Shaping a nanobody against ribosomal protein bS16

How does a binder grip a surface where acidic and basic side chains sit among hydrophobic ones, and where any buried polar group must give up its water? That is the problem posed by this site on bS16, a protein of the bacterial small ribosomal subunit. All structures and binding changes here are computed, and none is confirmed by measurement.

Target sequence: MAVSIRFRRGGRRNRAFYRIVVADSRSPRDGKFIENIGYYDPLPDPEVVEIKKDRMIYWLEKGAQPTSNLKSILKRNKIWQELQLQLKNSEVKSNQEESVETGMDTEPRVETEVETEQGGYDD

Starting nanobody: EVQLVESGGGVVQPGGSLRLSCAASGFTFRVITMYWYRQAAGIERELIAAITFSGYAKYVDSVKGRFTISRDNSENTMYLQMNSLRAEDTGLYYCARIDLDDDGSRDGPFYPSWGQGTLVTVSS

Co-folded model of the target and the binder:
């Protein structure tokens, strides 16, 4: 299923705001969506942009495609750059967790020899 | 449950300084944008500053150069350093987050969730 991340218009004709939603790419722009993950209000200065970072990361990892307009707004608010850093760190953290699990037996090798060396203890 | 607790308000003379704090709990603070709003008597709350989860700060023009927003993600705390205070800065100051768990049956723009506010009074 092709999934996009895009704006869904809300509000009245003369006071619009936007939800940032995850939706099937074939759904109408203002139609059914899978998840609401953010909010954009262009009227204030500074503009208001909010996303659920962990939900955005989850959907980006699943291959969801943000529209160019959304990406542009996220870039000018320095959010896109942090998301890209988080995606890279998530990949590194996953590899590090796998390495930590593999490396957890390092002390038992030494402790096995220490147990033999500690043969002087009467406990 | 989400809690936002503002502190640091008080009475100060024009030109003075105050530092506001916002203690946050009940959500993952480090992953969302945080906001400061203020409300003078008889006026709607207005956004005055925002800070993204990466530390990028934005301000309305009326406070640029005088106010500094910051955050400490390890303490789940946001700050507003207010310098060169003016009488028109008097009001209740709220820290806020946008609550996206309400899935949008509201008429009009999303409004933040915020605490009870901390009062700042600038008077001679």
């Amino acid at each position: 299923m092709a999934v996009s991340i895009r704006f869904r218009r809300g509000g009245r004709r003369n006071r619009a705001f936007y939800r940032i939603v995850v939706a099937d790419s074939r759904s109408p722009r203002d139609g059914k969506f899978i998840e609401n993950i953010g909010y954009y209000d262009p009227l204030p200065d500074p503009e208001v942009v909010e996303i659920k970072k962990d939900r955005m990361i989850y959907w980006l990892e699943k291959g969801a495609q943000p529209t160019s307009n959304l990406k542009s707004i996220l870039k000018r608010n320095k959010i896109w750059q942090e998301l890209q850093l988080q995606l890279k760190n998530s990949e590194v953290k996953s590899n590090q967790e796998e390495s930590v699990e593999t490396g957890m037996d390092t002390e038992p090798r030494v402790e096995t020899e220490v147990e033999t060396e500690q043969g002087g203890y009467d406990d | 449950e989400v809690q936002l607790v503002e502190s640091g308000g008080g009475v100060v003379q024009p030109g003075g300084s105050l530092r506001l704090s916002c203690a946050a709990s009940g959500f993952t603070f480090r992953v969302i944008t945080m906001y400061w709003y203020r409300q003078a008597a008889g006026i709607e709350r207005e956004l005055i500053a925002a800070i993204t989860f990466s530390g990028y700060a934005k301000y309305v023009d009326s406070v640029k150069g005088r106010f500094t927003i910051s955050r400490d993600n390890s303490e789940n705390t946001m700050y507003l350093q207010m310098n060169s205070l003016r009488a028109e800065d008097t009001g209740l100051y709220y820290c806020a987050r946008i609550d996206l768990d309400d899935d949008g049956s509201r008429d009009g723009p999303f409004y933040p969730s915020w605490g009870q506010g901390t009062l700042v009074t600038v008077s001679s």

Numbering is sequential along each chain and follows no antibody scheme. Residues belong to the nanobody unless marked as the target's. Each candidate is built on and compared with the current lead, initially the starting nanobody.

Candidate 1 is K58I in CDR2. The lysine rests on target P46 and hydrogen-bonds to target N77 and the backbone of target E47. Would dropping K58I from the panel mean missing a better binder?

Prediction: No, binding declines sharply. No reliable pose emerges, plausibly because isoleucine's side chain cannot make those hydrogen bonds.

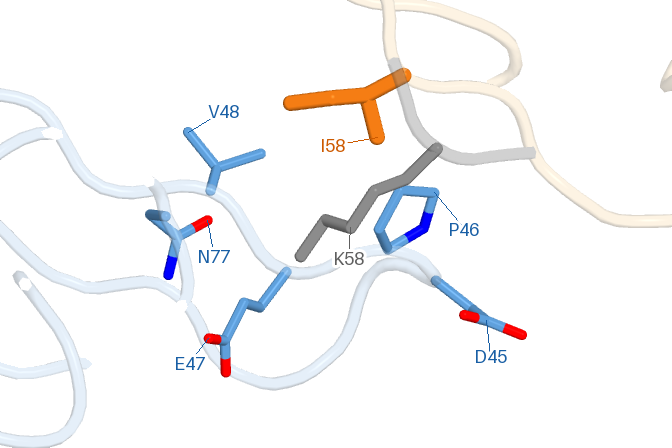
K58I, with the old side chain gray, the new one orange, and target D45, P46, E47, V48 and N77 blue. Dashes in these pictures mark polar contacts in a single prediction; only those that persist from model to model count as bonds in the text.

Candidate 2 replaces a CDR3 proline lying against target R15 and F17. Gain, loss or no change from P109G?

Prediction: Loss. The pose becomes uncertain. Glycine probably loosens the loop as well as removing a packing surface.

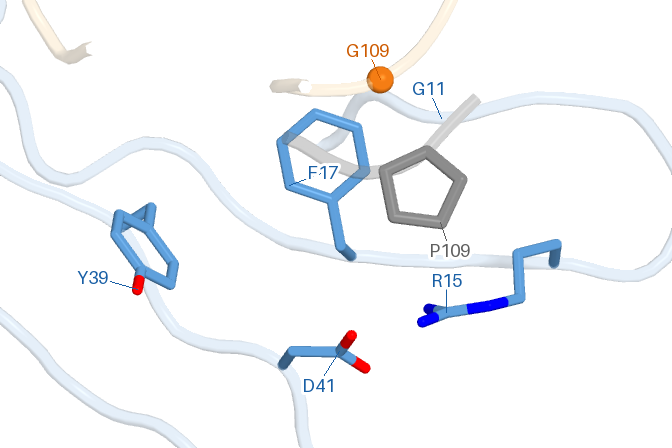
P109G with target R15, F17 and Y39.

Candidate 3 puts tryptophan in place of the lysine spanning target P46, E47 and N77. Is the K58W variant predicted to be the better binder?

Prediction: No, far worse. The complex cannot be modelled with confidence. A bulky ring is likely a poor substitute for lysine's flexible chain and charged tip.

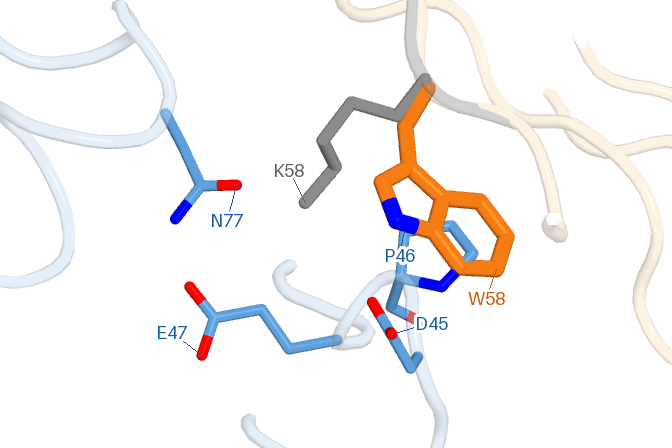
K58W laid onto the earlier pose, with target P46, E47 and N77.

Candidate 4 is F110P in CDR3. The phenylalanine packs against target Y39, on a strand, and makes a backbone hydrogen bond to it. Would skipping F110P mean missing a better binder?

Prediction: Yes, it binds better and becomes the current lead. P110 loses the hydrogen bond but keeps the packing, while P109 trades target R15 for target Y39. Adjacent prolines may hold the loop in a suitable shape.

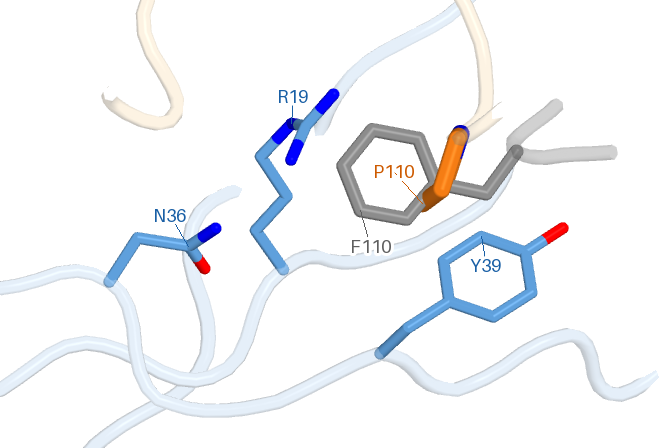
F110P with target R19, N36 and Y39.

Candidate 5 changes a CDR3 leucine that nestles against target G38, E50 and K52, with a backbone hydrogen bond to the last. Gain, loss or no change from L100N?

Prediction: A large loss. No dependable pose is found. Asparagine is similar in size but polar, which suggests that hydrophobic packing matters here.

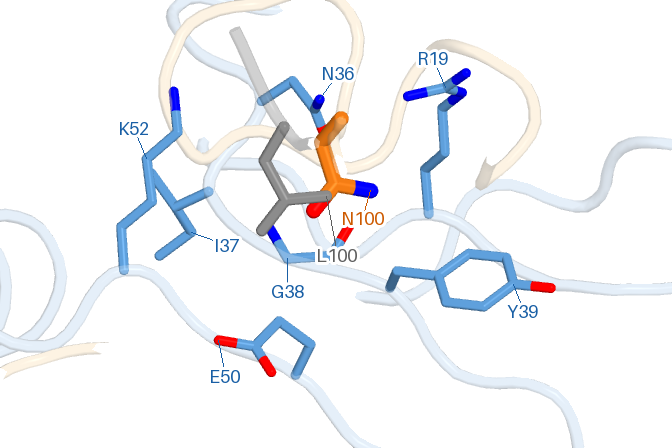
L100N laid onto the earlier pose, with target G38, Y39, E50 and K52.

Candidate 6 alters a CDR1 valine that leans on target K53, in a helix. Is the V31D variant predicted to be the better binder?

Prediction: Yes, better, and V31D is carried forward. Aspartate keeps the contact and adds a salt bridge to that lysine, while R30 no longer sits near its like charge. These changes probably outweigh a lost hydrogen bond from Y35 to target E50.

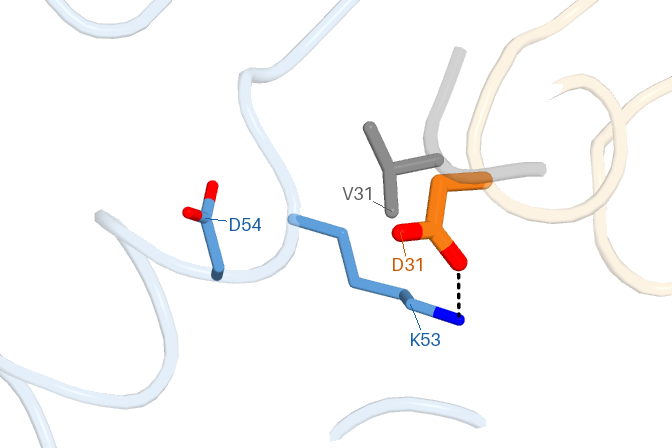
V31D with target K53 and D54.

Candidate 7 is T52N in CDR2, where threonine only grazes target N77, in a helix. Would leaving out T52N mean missing a better binder?

Prediction: Yes, binding improves, and T52N joins the current lead. Asparagine hydrogen-bonds to the backbone of target N77, probably thanks to its longer reach. F53 also gains packing with target L83, and I98 with target Y39.

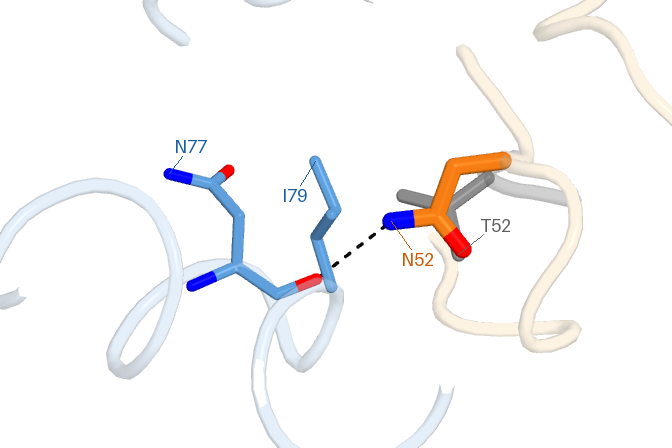
T52N with target N77 and I79.

Candidate 8 changes both K58, which contacts target P46, E47 and N77, and L100, which lies against target G38, E50, I51 and K52. Gain, loss or no change from K58Y with L100F?

Prediction: A large loss. Y58 retains target P46 and N77 but loses the bond to target E47. F100 packs more widely, and its backbone bond moves from target K52 to target N36. G108 also loses its bond to target R19. The rings may disturb the backbone fit, but neither substitution can be blamed alone.

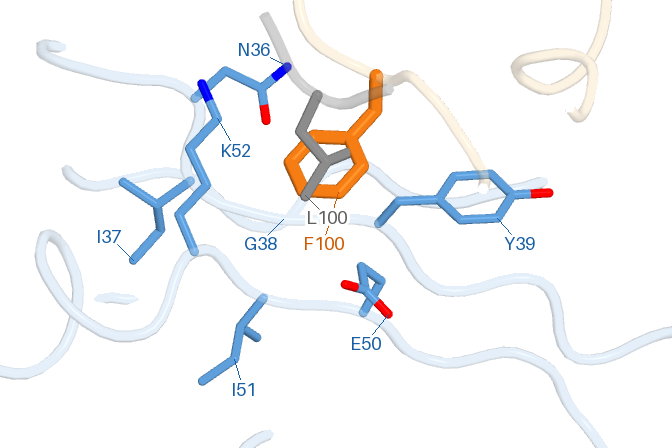
L100F with target N36, G38, Y39, E50, I51 and K52.

Candidate 9 pairs T33G with R106W. T33, in CDR1, hydrogen-bonds to target E50 through both backbone and side chain, while R106, in CDR3, sits near the like-charged target R19. Is this variant predicted to be the better binder?

Prediction: No, worse. G33 keeps only the backbone bond, W106 settles against target R19 and N36, and D102 loses its salt bridge to target R19. The lost polar contacts may outweigh the new packing, though the two substitutions' effects cannot be separated.

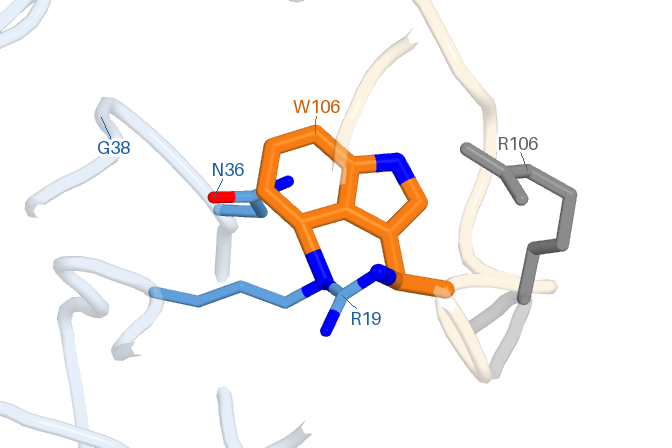
R106W with target R19, N36 and G38.

Candidate 10 is L100K, replacing the leucine that touches target G38, E50, I51 and K52. Would dropping L100K mean missing a better binder?

Prediction: No, binding falls steeply. The pose shifts, and the lysine finds no lasting partner. Even with target E50 nearby, burying a charge here is probably too costly.

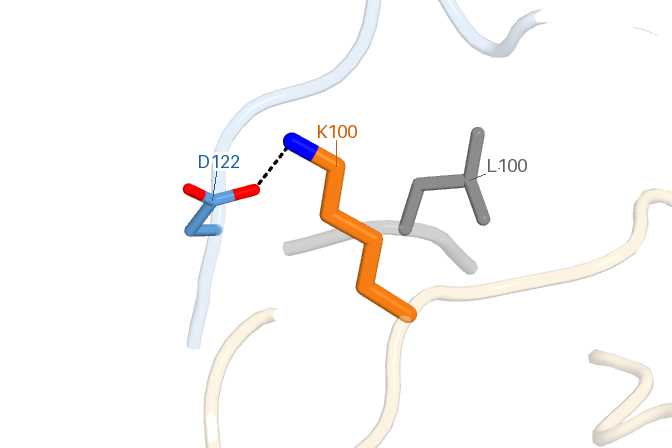
L100K, with the old binder laid onto the new pose, and target D122.

Candidate 11 shortens the asparagine that bonds to the backbone of target N77. Gain, loss or no change from N52S?

Prediction: A large loss. S52 makes no persistent contact, F53 leaves target L83, and S54 loses its bond to the backbone of target K78. Serine, like threonine, seems too short to anchor this loop.

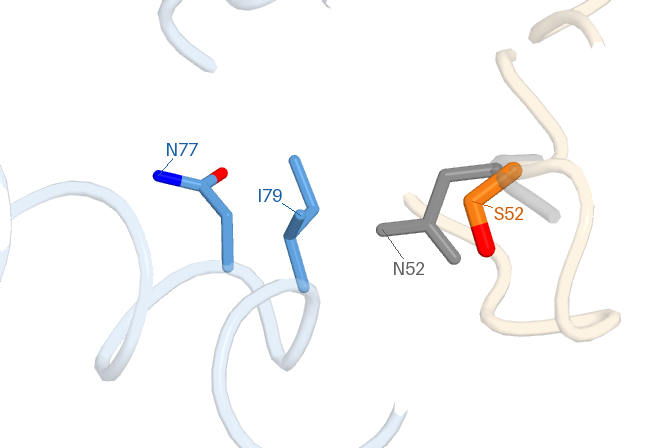
N52S with target N77 and I79.

Candidate 12 combines I32V in CDR1 with P112Y in CDR3. I32 just brushes target E50, and P112 has no consistent contact with the target. Is this variant predicted to be the better binder?

Prediction: Yes, better, and both substitutions are carried forward. V32 still brushes target E50, Y112 lightly meets target V48, and P110 gains packing with target R19. These small changes do not clearly explain the gain or show which substitution supplies it.

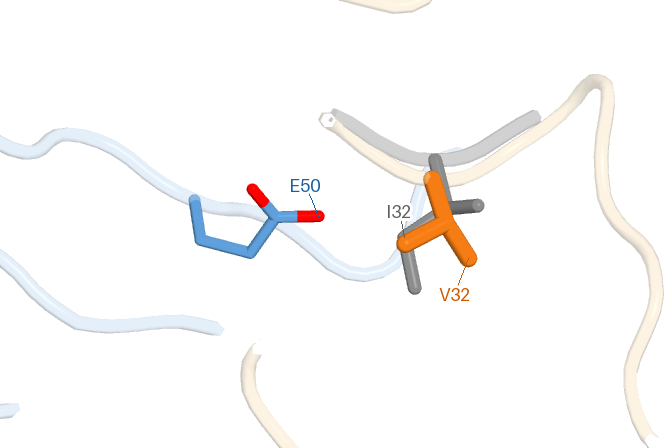
I32V with target E50.

Candidate 13 is D103F in CDR3, where aspartate makes only glancing contact with target F33 and N36. Would omitting D103F mean missing a better binder?

Prediction: No, it binds about the same, so the current lead stays. F103 lies against target F17, R19, N36 and Y39 and makes a backbone bond to that arginine. However, L100 loses its packing with target G38 and its bond to target K52, and D102 loses its salt bridge. Gains and losses may cancel.

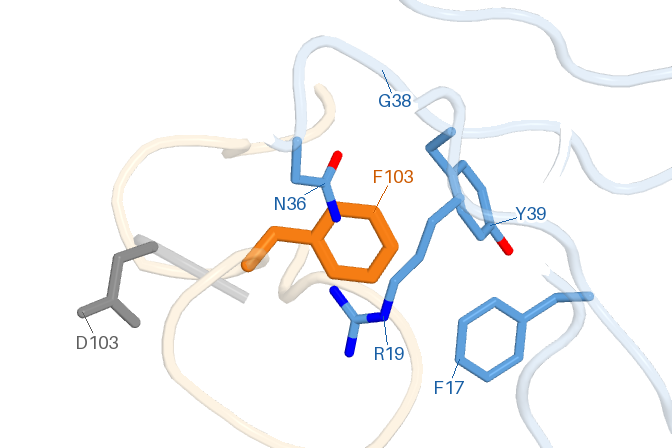
D103F, with the old binder laid onto the new pose, and target F17, R19, N36 and Y39.

Candidate 14 replaces a CDR3 glycine whose backbone hydrogen-bonds to target R19. Gain, loss or no change from G108L?

Prediction: Essentially no change, and the glycine stays. Leucine keeps the bond, and D107 gains one to the backbone of target G11. The added side chain finds no packing, which may be why it matters little.

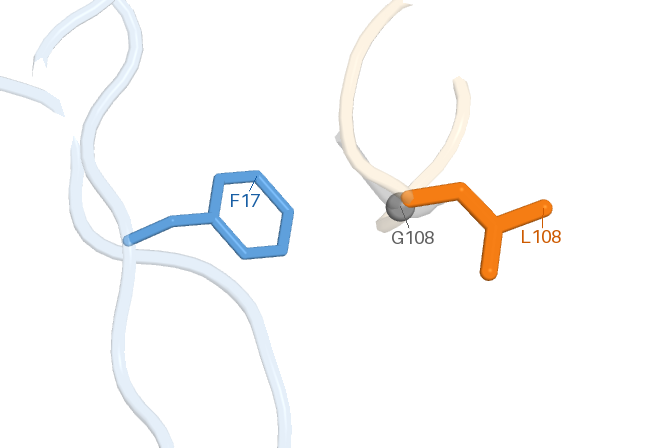
G108L with target F17.

Candidate 15 restores phenylalanine where P110 rests against target R19 and Y39. Is the P110F variant predicted to be the better binder?

Prediction: No, worse. F110 touches only target Y39, P109 loses that same tyrosine, and L100 loses target G38. This again suggests that proline helps organize CDR3.

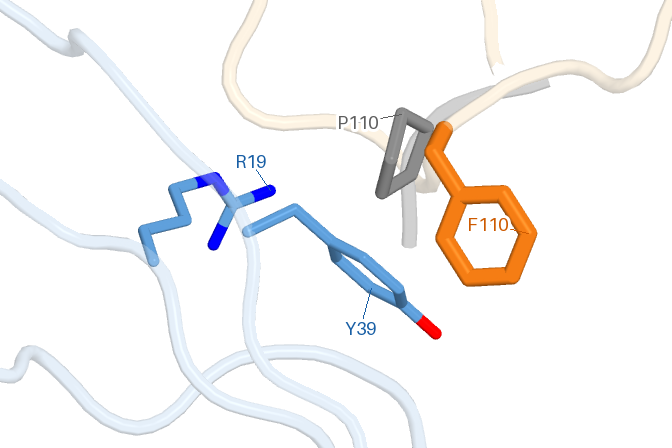
P110F with target R19 and Y39.

The best design overall is candidate 12, which carries V31D, I32V, T52N, F110P and P112Y. It is predicted to bind far better than the start, with a confidently modelled interface.

Its sequence: EVQLVESGGGVVQPGGSLRLSCAASGFTFRDVTMYWYRQAAGIERELIAAINFSGYAKYVDSVKGRFTISRDNSENTMYLQMNSLRAEDTGLYYCARIDLDDDGSRDGPPYYSWGQGTLVTVSS

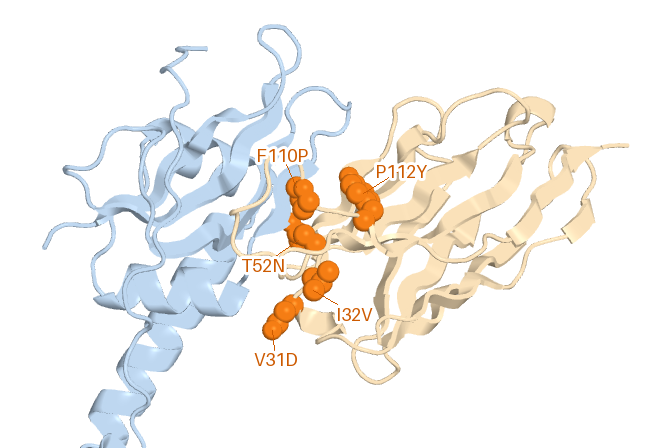
The final complex, with the target pale blue, the nanobody pale orange, and side chains that differ from the start as orange spheres.

For this target, the predictions favor well-placed polar groups around a hydrophobic contact. They prefer aspartate at 31 opposite target K53, asparagine at 52 reaching the backbone of target N77, and lysine at 58 bridging target E47 and N77. In CDR3 they favor leucine at 100 against target G38 and E50 to K52, and prolines at 109 and 110 over target F17, R19 and Y39. The best model also keeps T33 bonded to target E50, F53 packed against target I79 and L83, and D102 paired with target R19, although none is varied alone. V32 and Y112 are supported only as a pair.

The predictions argue against hydrophobic replacements at 58, polar or charged ones at 100, short side chains at 52, and giving up either proline at 109 or 110. They also counsel caution with added aromatic bulk, since wider packing brings no predicted gain where existing hydrogen bonds or salt bridges are lost.